How does a small protein grip a surface where oily side chains lie among charged ones? It has to cover the oily patch while giving the neighbouring charges either partners or access to water. That is the problem this site on a thioredoxin family protein from a Cyclobacteriaceae bacterium poses for a 94-residue minibinder. Nothing here is measured: every structure and every effect on binding is computed.

The target's sequence is MEELNSENYTHAILAKEKPAVVMVKASWCSNCKAMMPVYEKVSEDLDDDANFFYLTVDDNEQLIRSLKIMGVPTTLFYRHGTLVNKKLGKLTAKSISKAIKPLISLSESEARNKEYRSLLSRLFGKK

The binder starts as DIFLTLMDLFELFFDIFDKLIDKFLKKIKDKKKRKKLKKEYYKLKFDSFNKFMKAFGLDDDDDDDDDEDDEDLIKKAIKFMKDFYEKFAKLINQ

Computed backbone of the complex, before any changes:
């Protein structure tokens, strides 16, 4: 499972053929440690369905800010480079799989229409 | 949904403090002290938010069916922000 940083992040999330899943973790995070075995097993079981990555807060703080991460673990779900879902907290294998399945068949335009947006972004009608 | 609105508010709240910590980090010339303060800030930020989420049963995959009304959630969020500010002030004064 590949570790992401500011140099490879964009390439990883732009995978055309499969969704990209990113687990954000920190070295001091006990819930991340508990989730990691579950995430690893899902990554093996669903290797054909999605690309799985992790991003460590340590030494990646600017990237973490740009992603608006407020806590760890946080799992990000991408299709065609678009962030479609962001899930806070420890996840089960079932929850990860359930989040991946709808992404597989999305077109680029459908993924853009499902982009994860904050409330402030929606209210101010931007972009 | 009040919970989703509150999450957006926390994003804005933390963006302000992210900028504040950057200003304090610039004043520290010792690379070792600067790196230590940065790590302590992010640990404070994420530990504090995790505790808030746990207090509502919101730290796992399933949304809890909570009967908690919106007023109580708002009051707890305000208390969280005050407690975070106090801890931040202690962090930068050490």

The binder initially meets the target mainly through its first two helices. Each variant is made from, and compared with, the incumbent, meaning the best design so far.

Should I expect K43P with F46M to boost binding? No, expect a decline. In the incumbent's second helix, Lys43 rests against target Trp28, while Phe46 nestles among target Trp28, Val57 and the loop from Ile69 to Val72. The variant cannot be placed reliably on the target. Proline may disrupt the helix and methionine may fill the patch less well, but their effects cannot be separated.

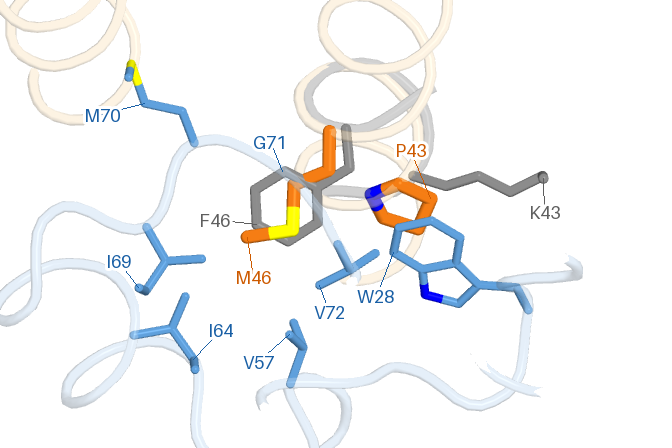
F46M and K43P beside target Trp28, Val57 and Met70, with old side chains gray, new ones orange and target residues blue. In every panel, a dashed line is a polar contact in that particular model; the description keeps to bonds found in a majority of the models.

Should I prioritize D22N with D59S when choosing which binders to make? No, deprioritize the pair; predicted binding falls. Binder Asp22, in the first helix, forms a salt bridge with target Arg65, and the binder's loop residue Asp59 grazes target Gly89. With both acids neutralized, no dependable bound arrangement emerges. Losing the charge opposite Arg65 is one plausible cause.

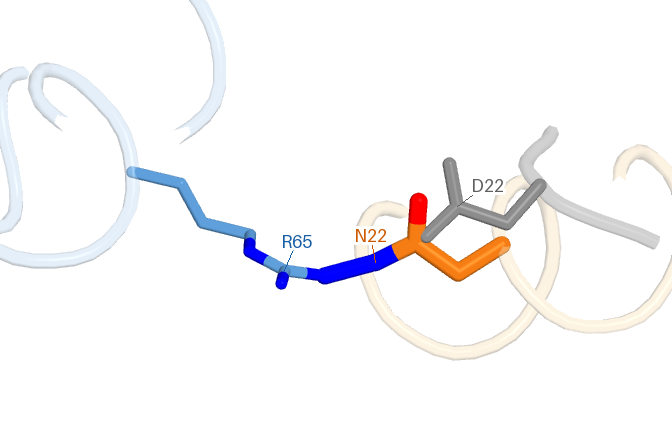
D22N shown with target Arg65.

What verdict would you give F14W with K35F? Unfavourable; modelled binding goes down. Phe14 in the binder's first helix lies against target Met70, whereas tryptophan finds no lasting contact, perhaps because its larger ring fits poorly. Position 35 in the second helix only brushes target Asp59 either way. Binder Glu11 also loses its packing against Met70, and binder Asp18 its backbone hydrogen bond to target Arg65.

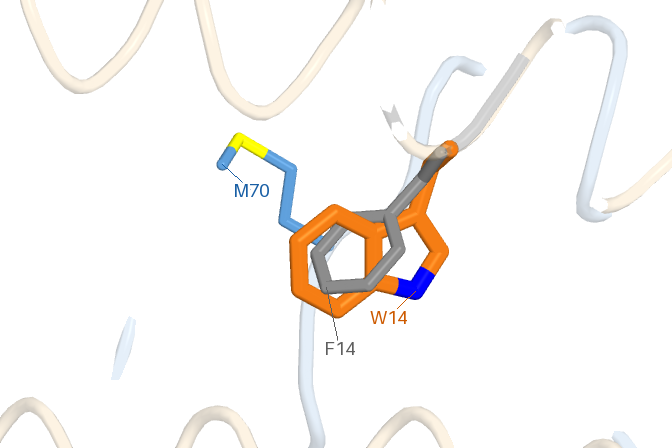
F14W shown with target Met70.

Suppose D18H, F46A and D47E were introduced into the binder. What would happen to its binding? It would probably weaken greatly. Binder Asp18 holds target Arg65 through a salt bridge, packing and a backbone hydrogen bond; Phe46 fills the hydrophobic patch; Asp47 skims target Trp28. The variant has no trustworthy placement. Alanine presumably leaves the patch uncovered, though removing Asp18's charge could also matter.

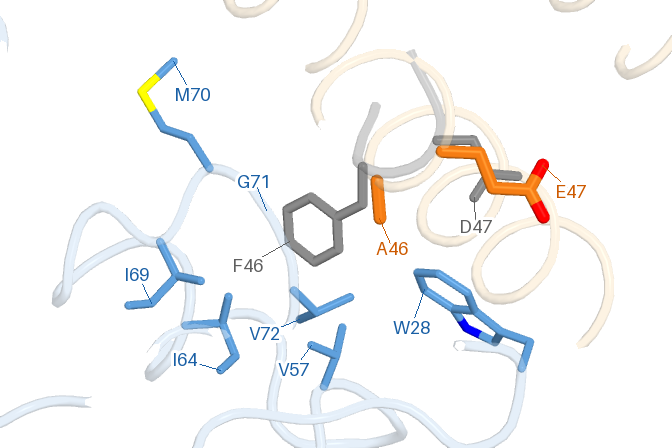
F46A and D47E with target Trp28, Val57, Met70 and Val72.

Would you kindly let me know whether the T5V, E11S and D59T variant is predicted to improve on the incumbent? Yes, it is a predicted improvement, and all three replacements are carried forward. In the first helix, Val5 keeps threonine's contact with target Leu119, while Ser11 gives up glutamate's salt bridge to target Lys86 and only grazes target Lys68 and Met70. In the binder's loop, Thr59 trades a faint contact with target Gly89 for packing against Leu88. Its methyl group may suit that leucine, but no replacement is tested alone.

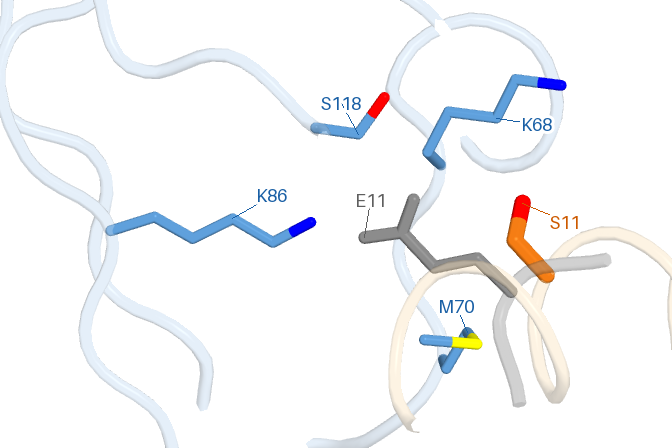
E11S with target Lys68, Met70, Lys86 and Ser118.

Tell me plainly, does D22S with F46M help or harm binding? It harms predicted binding. Ser22 loses the salt bridge to target Arg65. Met46 still reaches much of the hydrophobic patch but misses target Ile64 and Ile69. Binder Asp8 also loses hydrogen bonds to target Ser118 and Leu119, and binder Phe10 leaves target Met70. Either replacement could be responsible.

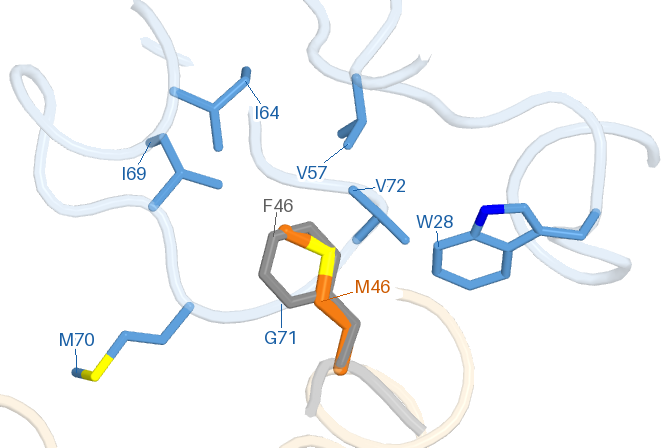
F46M with target Trp28, Ile64, Ile69 and Met70.

Should I expect K38S to boost binding? No, a decline is likely. Lys38 in the second helix lies against target Glu61, and the shorter serine hydrogen-bonds to it instead. Elsewhere, binder Phe10, Asn50 and Met53 lose their respective contacts with target Met70, Val72 and Leu88. The new bond apparently fails to offset these losses, although the local contacts do not explain why they occur.

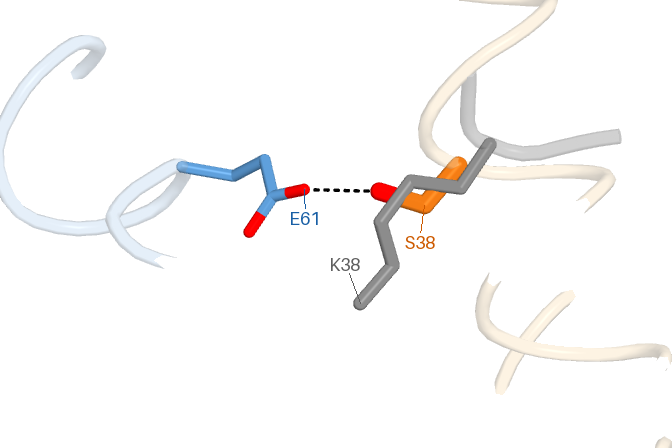
K38S shown with target Glu61.

Should I prioritize N50Y when choosing which binders to make? Yes, prioritize it; computed binding rises, and this variant becomes the incumbent. Asn50 in the second helix hydrogen-bonds to the backbone of target Val72, whereas tyrosine leans on target Leu88. Covering that leucine with an aromatic ring seems to outweigh losing both this bond and the one from binder Asp8 to target Ser118.

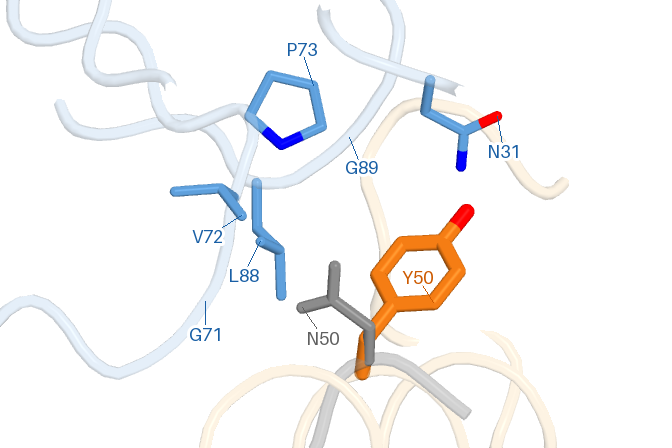
N50Y with target Asn31, Val72, Leu88 and Gly89.

What verdict would you give D15S, K38R and F46A together? Strongly unfavourable; predicted binding drops a long way. In the incumbent, first-helix Asp15 pairs with target Lys68, Lys38 touches target Glu61, and Phe46 occupies the hydrophobic patch. The variant's position on the target is uncertain. Both variants containing Ala46 suffer large setbacks, suggesting a need for bulk there, though each carries other replacements.

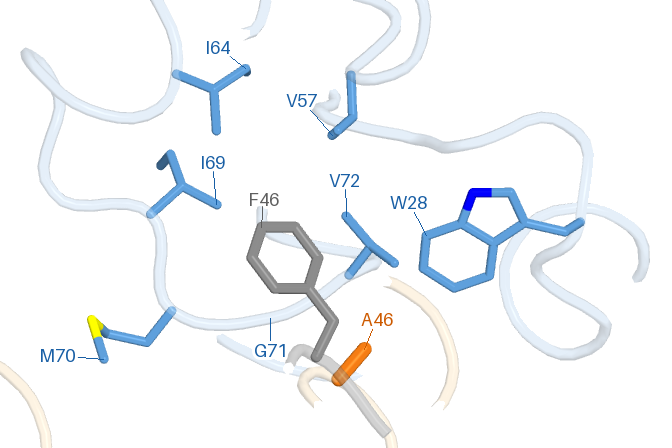
F46A with target Trp28, Val57, Ile69 and Met70.

Suppose L4A, F10A and M53Q were introduced. What would happen to binding? It would probably become much weaker. In the first helix, the alanines abandon Leu4's light touch on target Leu119 and Arg122 and Phe10's packing against target Met70. In the second, polar Gln53 scarcely reaches target Leu88, where methionine sits snugly. Binder Tyr50 and Thr59 also lose their packing on Leu88, and Phe46 on target Ile64. Removing so much nonpolar bulk may loosen the whole binding face.

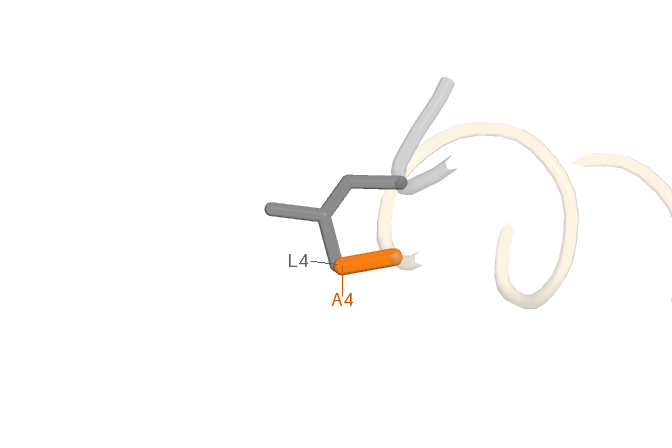
L4A, with the old binder laid onto the new pose and no target residue near enough to draw.

Would you kindly let me know whether K45A is predicted to improve on the incumbent? No, the two are roughly equal, so Lys45 stays. This second-helix position is peripheral: lysine brushes target Ile69 and Met70, and alanine brushes Arg65 and Met70. Binder Asp15 and Asp22 lose their salt bridges, and binder Tyr42 its contact with target Val57. New packing of binder Phe14 against Arg65 and a bridge from binder Lys38 to target Glu61 may compensate.

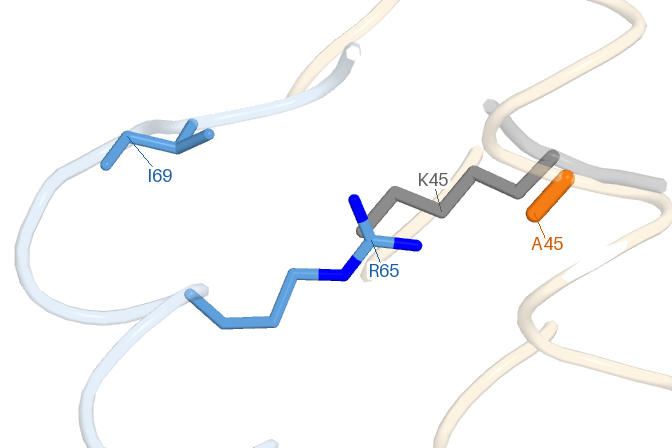
K45A with target Arg65 and Ile69.

Tell me plainly, does D22L help or harm binding? It harms it in the model. Leucine cannot replace the salt bridge to target Arg65 and finds no stable contact. As with K45A, binder Lys38 gains a bridge while Asp15 loses one and Tyr42 leaves target Val57. Because K45A also loses the Asp22 bridge at no net cost, these contacts are an incomplete explanation; keeping a negative charge near Arg65 may matter more than the exact pairing.

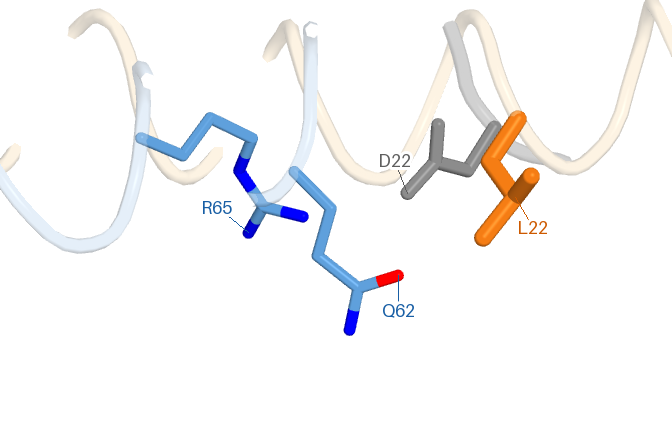
D22L with target Gln62 and Arg65.

Should I expect F10L, F46L and D47Q to boost binding? No, expect essentially no change; the incumbent stands. Leu10 loses contact with target Met70. Leu46 retains target Trp28, Val57, Met70 and Gly71 but misses Ile64, Ile69 and Val72, while Gln47 settles against Trp28. Binder Lys35 and Lys39 gain salt bridges to target Asp59, possibly offsetting losses that include binder Tyr42's hydrogen bond to target Arg65.

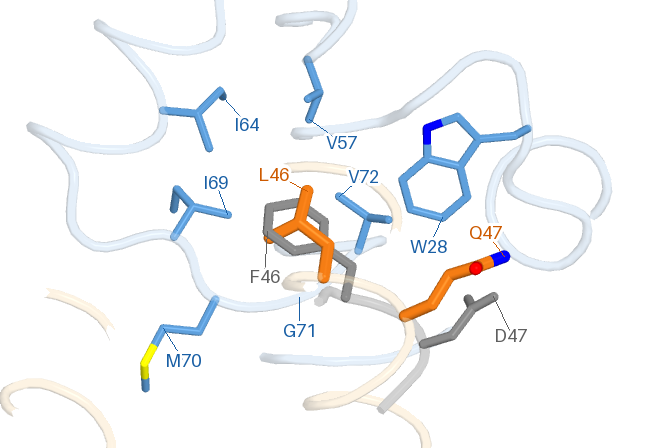
F46L and D47Q with target Trp28, Val57, Met70 and Gly71.

Should I prioritize M7E with D62S? Yes, predicted binding rises, and both replacements pass into the incumbent. Met7 in the first helix only skims target Met70. Glutamate packs against it, forms a salt bridge with target Lys86 and hydrogen-bonds to target Tyr116, which binder Leu4 now touches too. Binder loop position 62 makes no persistent contact either way. Glu7's match to this mixed polar and oily surface is the likelier explanation, though it is not isolated.

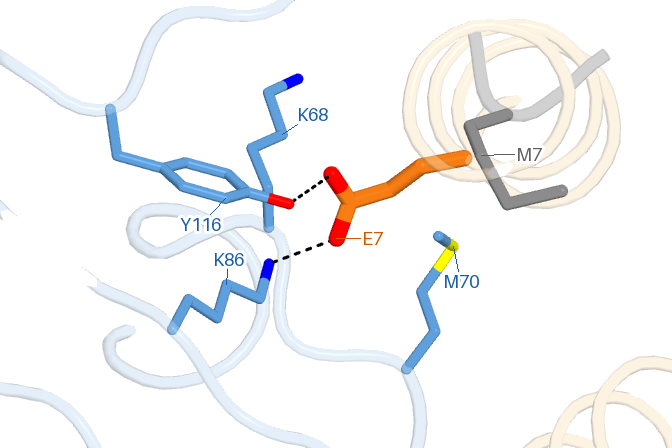
M7E with target Lys68, Met70, Lys86 and Tyr116.

What verdict would you give F49Y? Neutral; modelled binding is flat, and Phe49 is retained. Either ring at this second-helix position lies against target Met70 and Leu88, and the added hydroxyl finds no evident partner. Binder Glu7 shifts its packing from target Met70 to Tyr116.

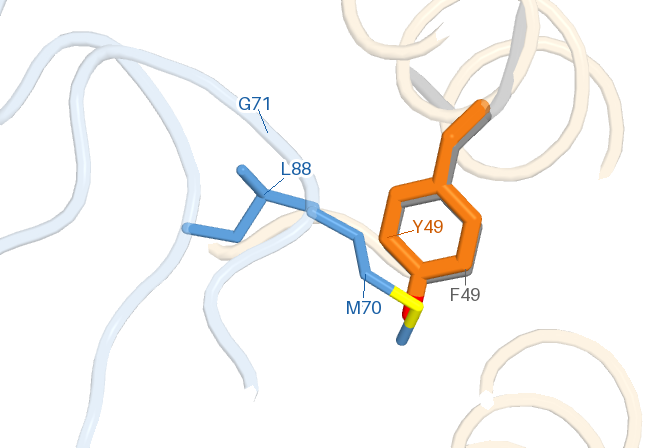
F49Y with target Met70, Gly71 and Leu88.

Suppose F46L alone were introduced. What would happen to binding? Probably little change at all, so Phe46 stays. Leucine misses target Ile64 and Ile69 but covers the rest of the patch. Among other shifts, binder Asp47 takes over from binder Lys39 against target Trp28, and binder Lys35 pairs with target Asp59. A bulky, branched hydrophobic side chain thus appears sufficient here, even without a ring.

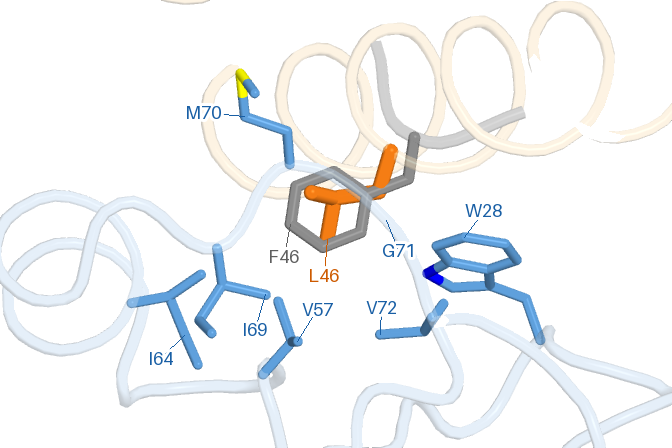
F46L with target Trp28, Ile64, Ile69 and Val72.

Would you kindly let me know whether the K38S, D47N and F49Y variant is predicted to improve on the incumbent? No, it comes out about level and is set aside. Ser38 only grazes target Glu61, Asn47 remains marginal at target Trp28, and Tyr49 preserves the packing against target Met70 and Leu88. The earlier cost of K38S therefore seems to depend on context. Added contacts from binder Glu7, Lys35 and Tyr42 may cushion it here.

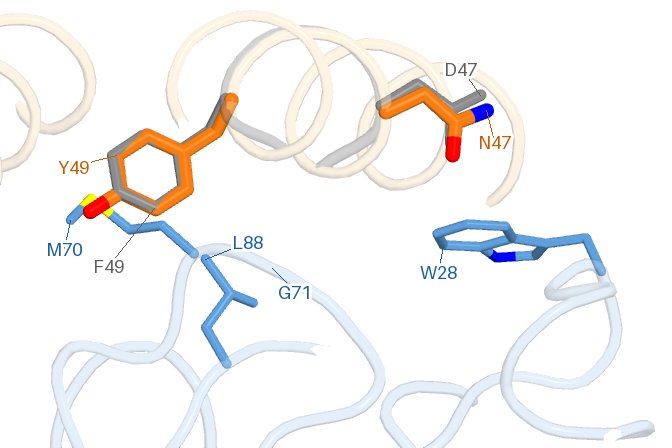
F49Y and D47N with target Trp28, Met70, Gly71 and Leu88.

Tell me plainly, do D60E, D69S and L73K help or harm binding? Neither, really, by prediction, and the incumbent remains. In the binder's loop, Glu60 keeps aspartate's backbone-to-backbone hydrogen bond with target Leu88 and spreads its packing from target Lys87 to Leu88, Gly89 and Leu91, but loses the side-chain bond to Leu88's backbone. Binder positions 69, in the loop, and 73, in the third helix, have no lasting target contact before or after. Binder Tyr50 gains contacts, including a hydrogen bond to target Asn31, while Glu7 slips off target Met70. The gains and losses may cancel.

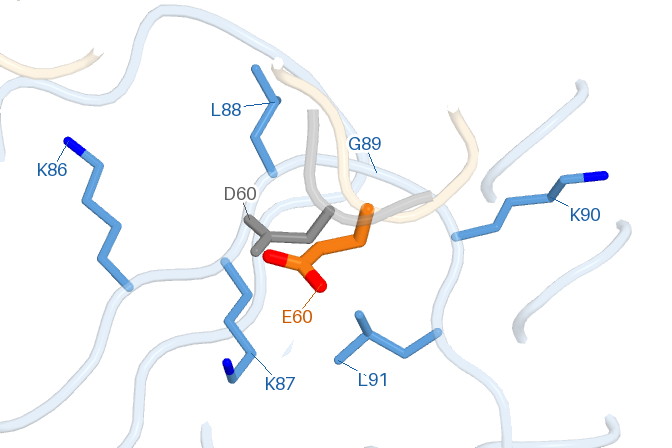
D60E with target Lys87, Leu88, Gly89 and Leu91.

The best design overall is the variant that adds M7E and D62S to T5V, E11S, D59T and N50Y. It is predicted to bind far better than the start, with a confidently modelled interface.

Its sequence is DIFLVLEDLFSLFFDIFDKLIDKFLKKIKDKKKRKKLKKEYYKLKFDSFYKFMKAFGLTDDSDDDDDEDDEDLIKKAIKFMKDFYEKFAKLINQ

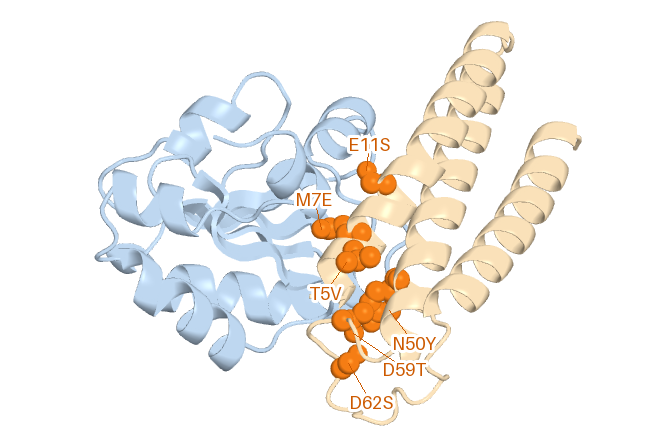
The whole final complex, with the target pale blue, the binder pale orange and side chains that differ from the start as orange spheres.

What, then, does this target want from a binder? The predictions favor a hydrophobic centre, with phenylalanine or leucine at binder position 46 against target Trp28, Val57 and the Met70 loop. Binder Phe10 and Phe14 flank Met70, and phenylalanine or tyrosine at 49 spans target Met70 and Leu88. Covering Leu88 with binder Tyr50 is the one gain traced to a single replacement, and binder Thr59 rests on the same leucine.

Around that centre, they favor well-placed acids: binder Glu7 facing target Lys86 and Tyr116, and binder Asp18 and Asp22 facing target Arg65. Binder Asp8, Asp60 and Asp61 add hydrogen bonds to the target's backbone. They disfavor removing the acid at 22 and, in some settings, shortening Lys38. On the less certain evidence of combined replacements, they also argue against alanine or methionine at 46, proline at 43, tryptophan at 14, and stripping nonpolar bulk from positions 4, 10 and 53 together.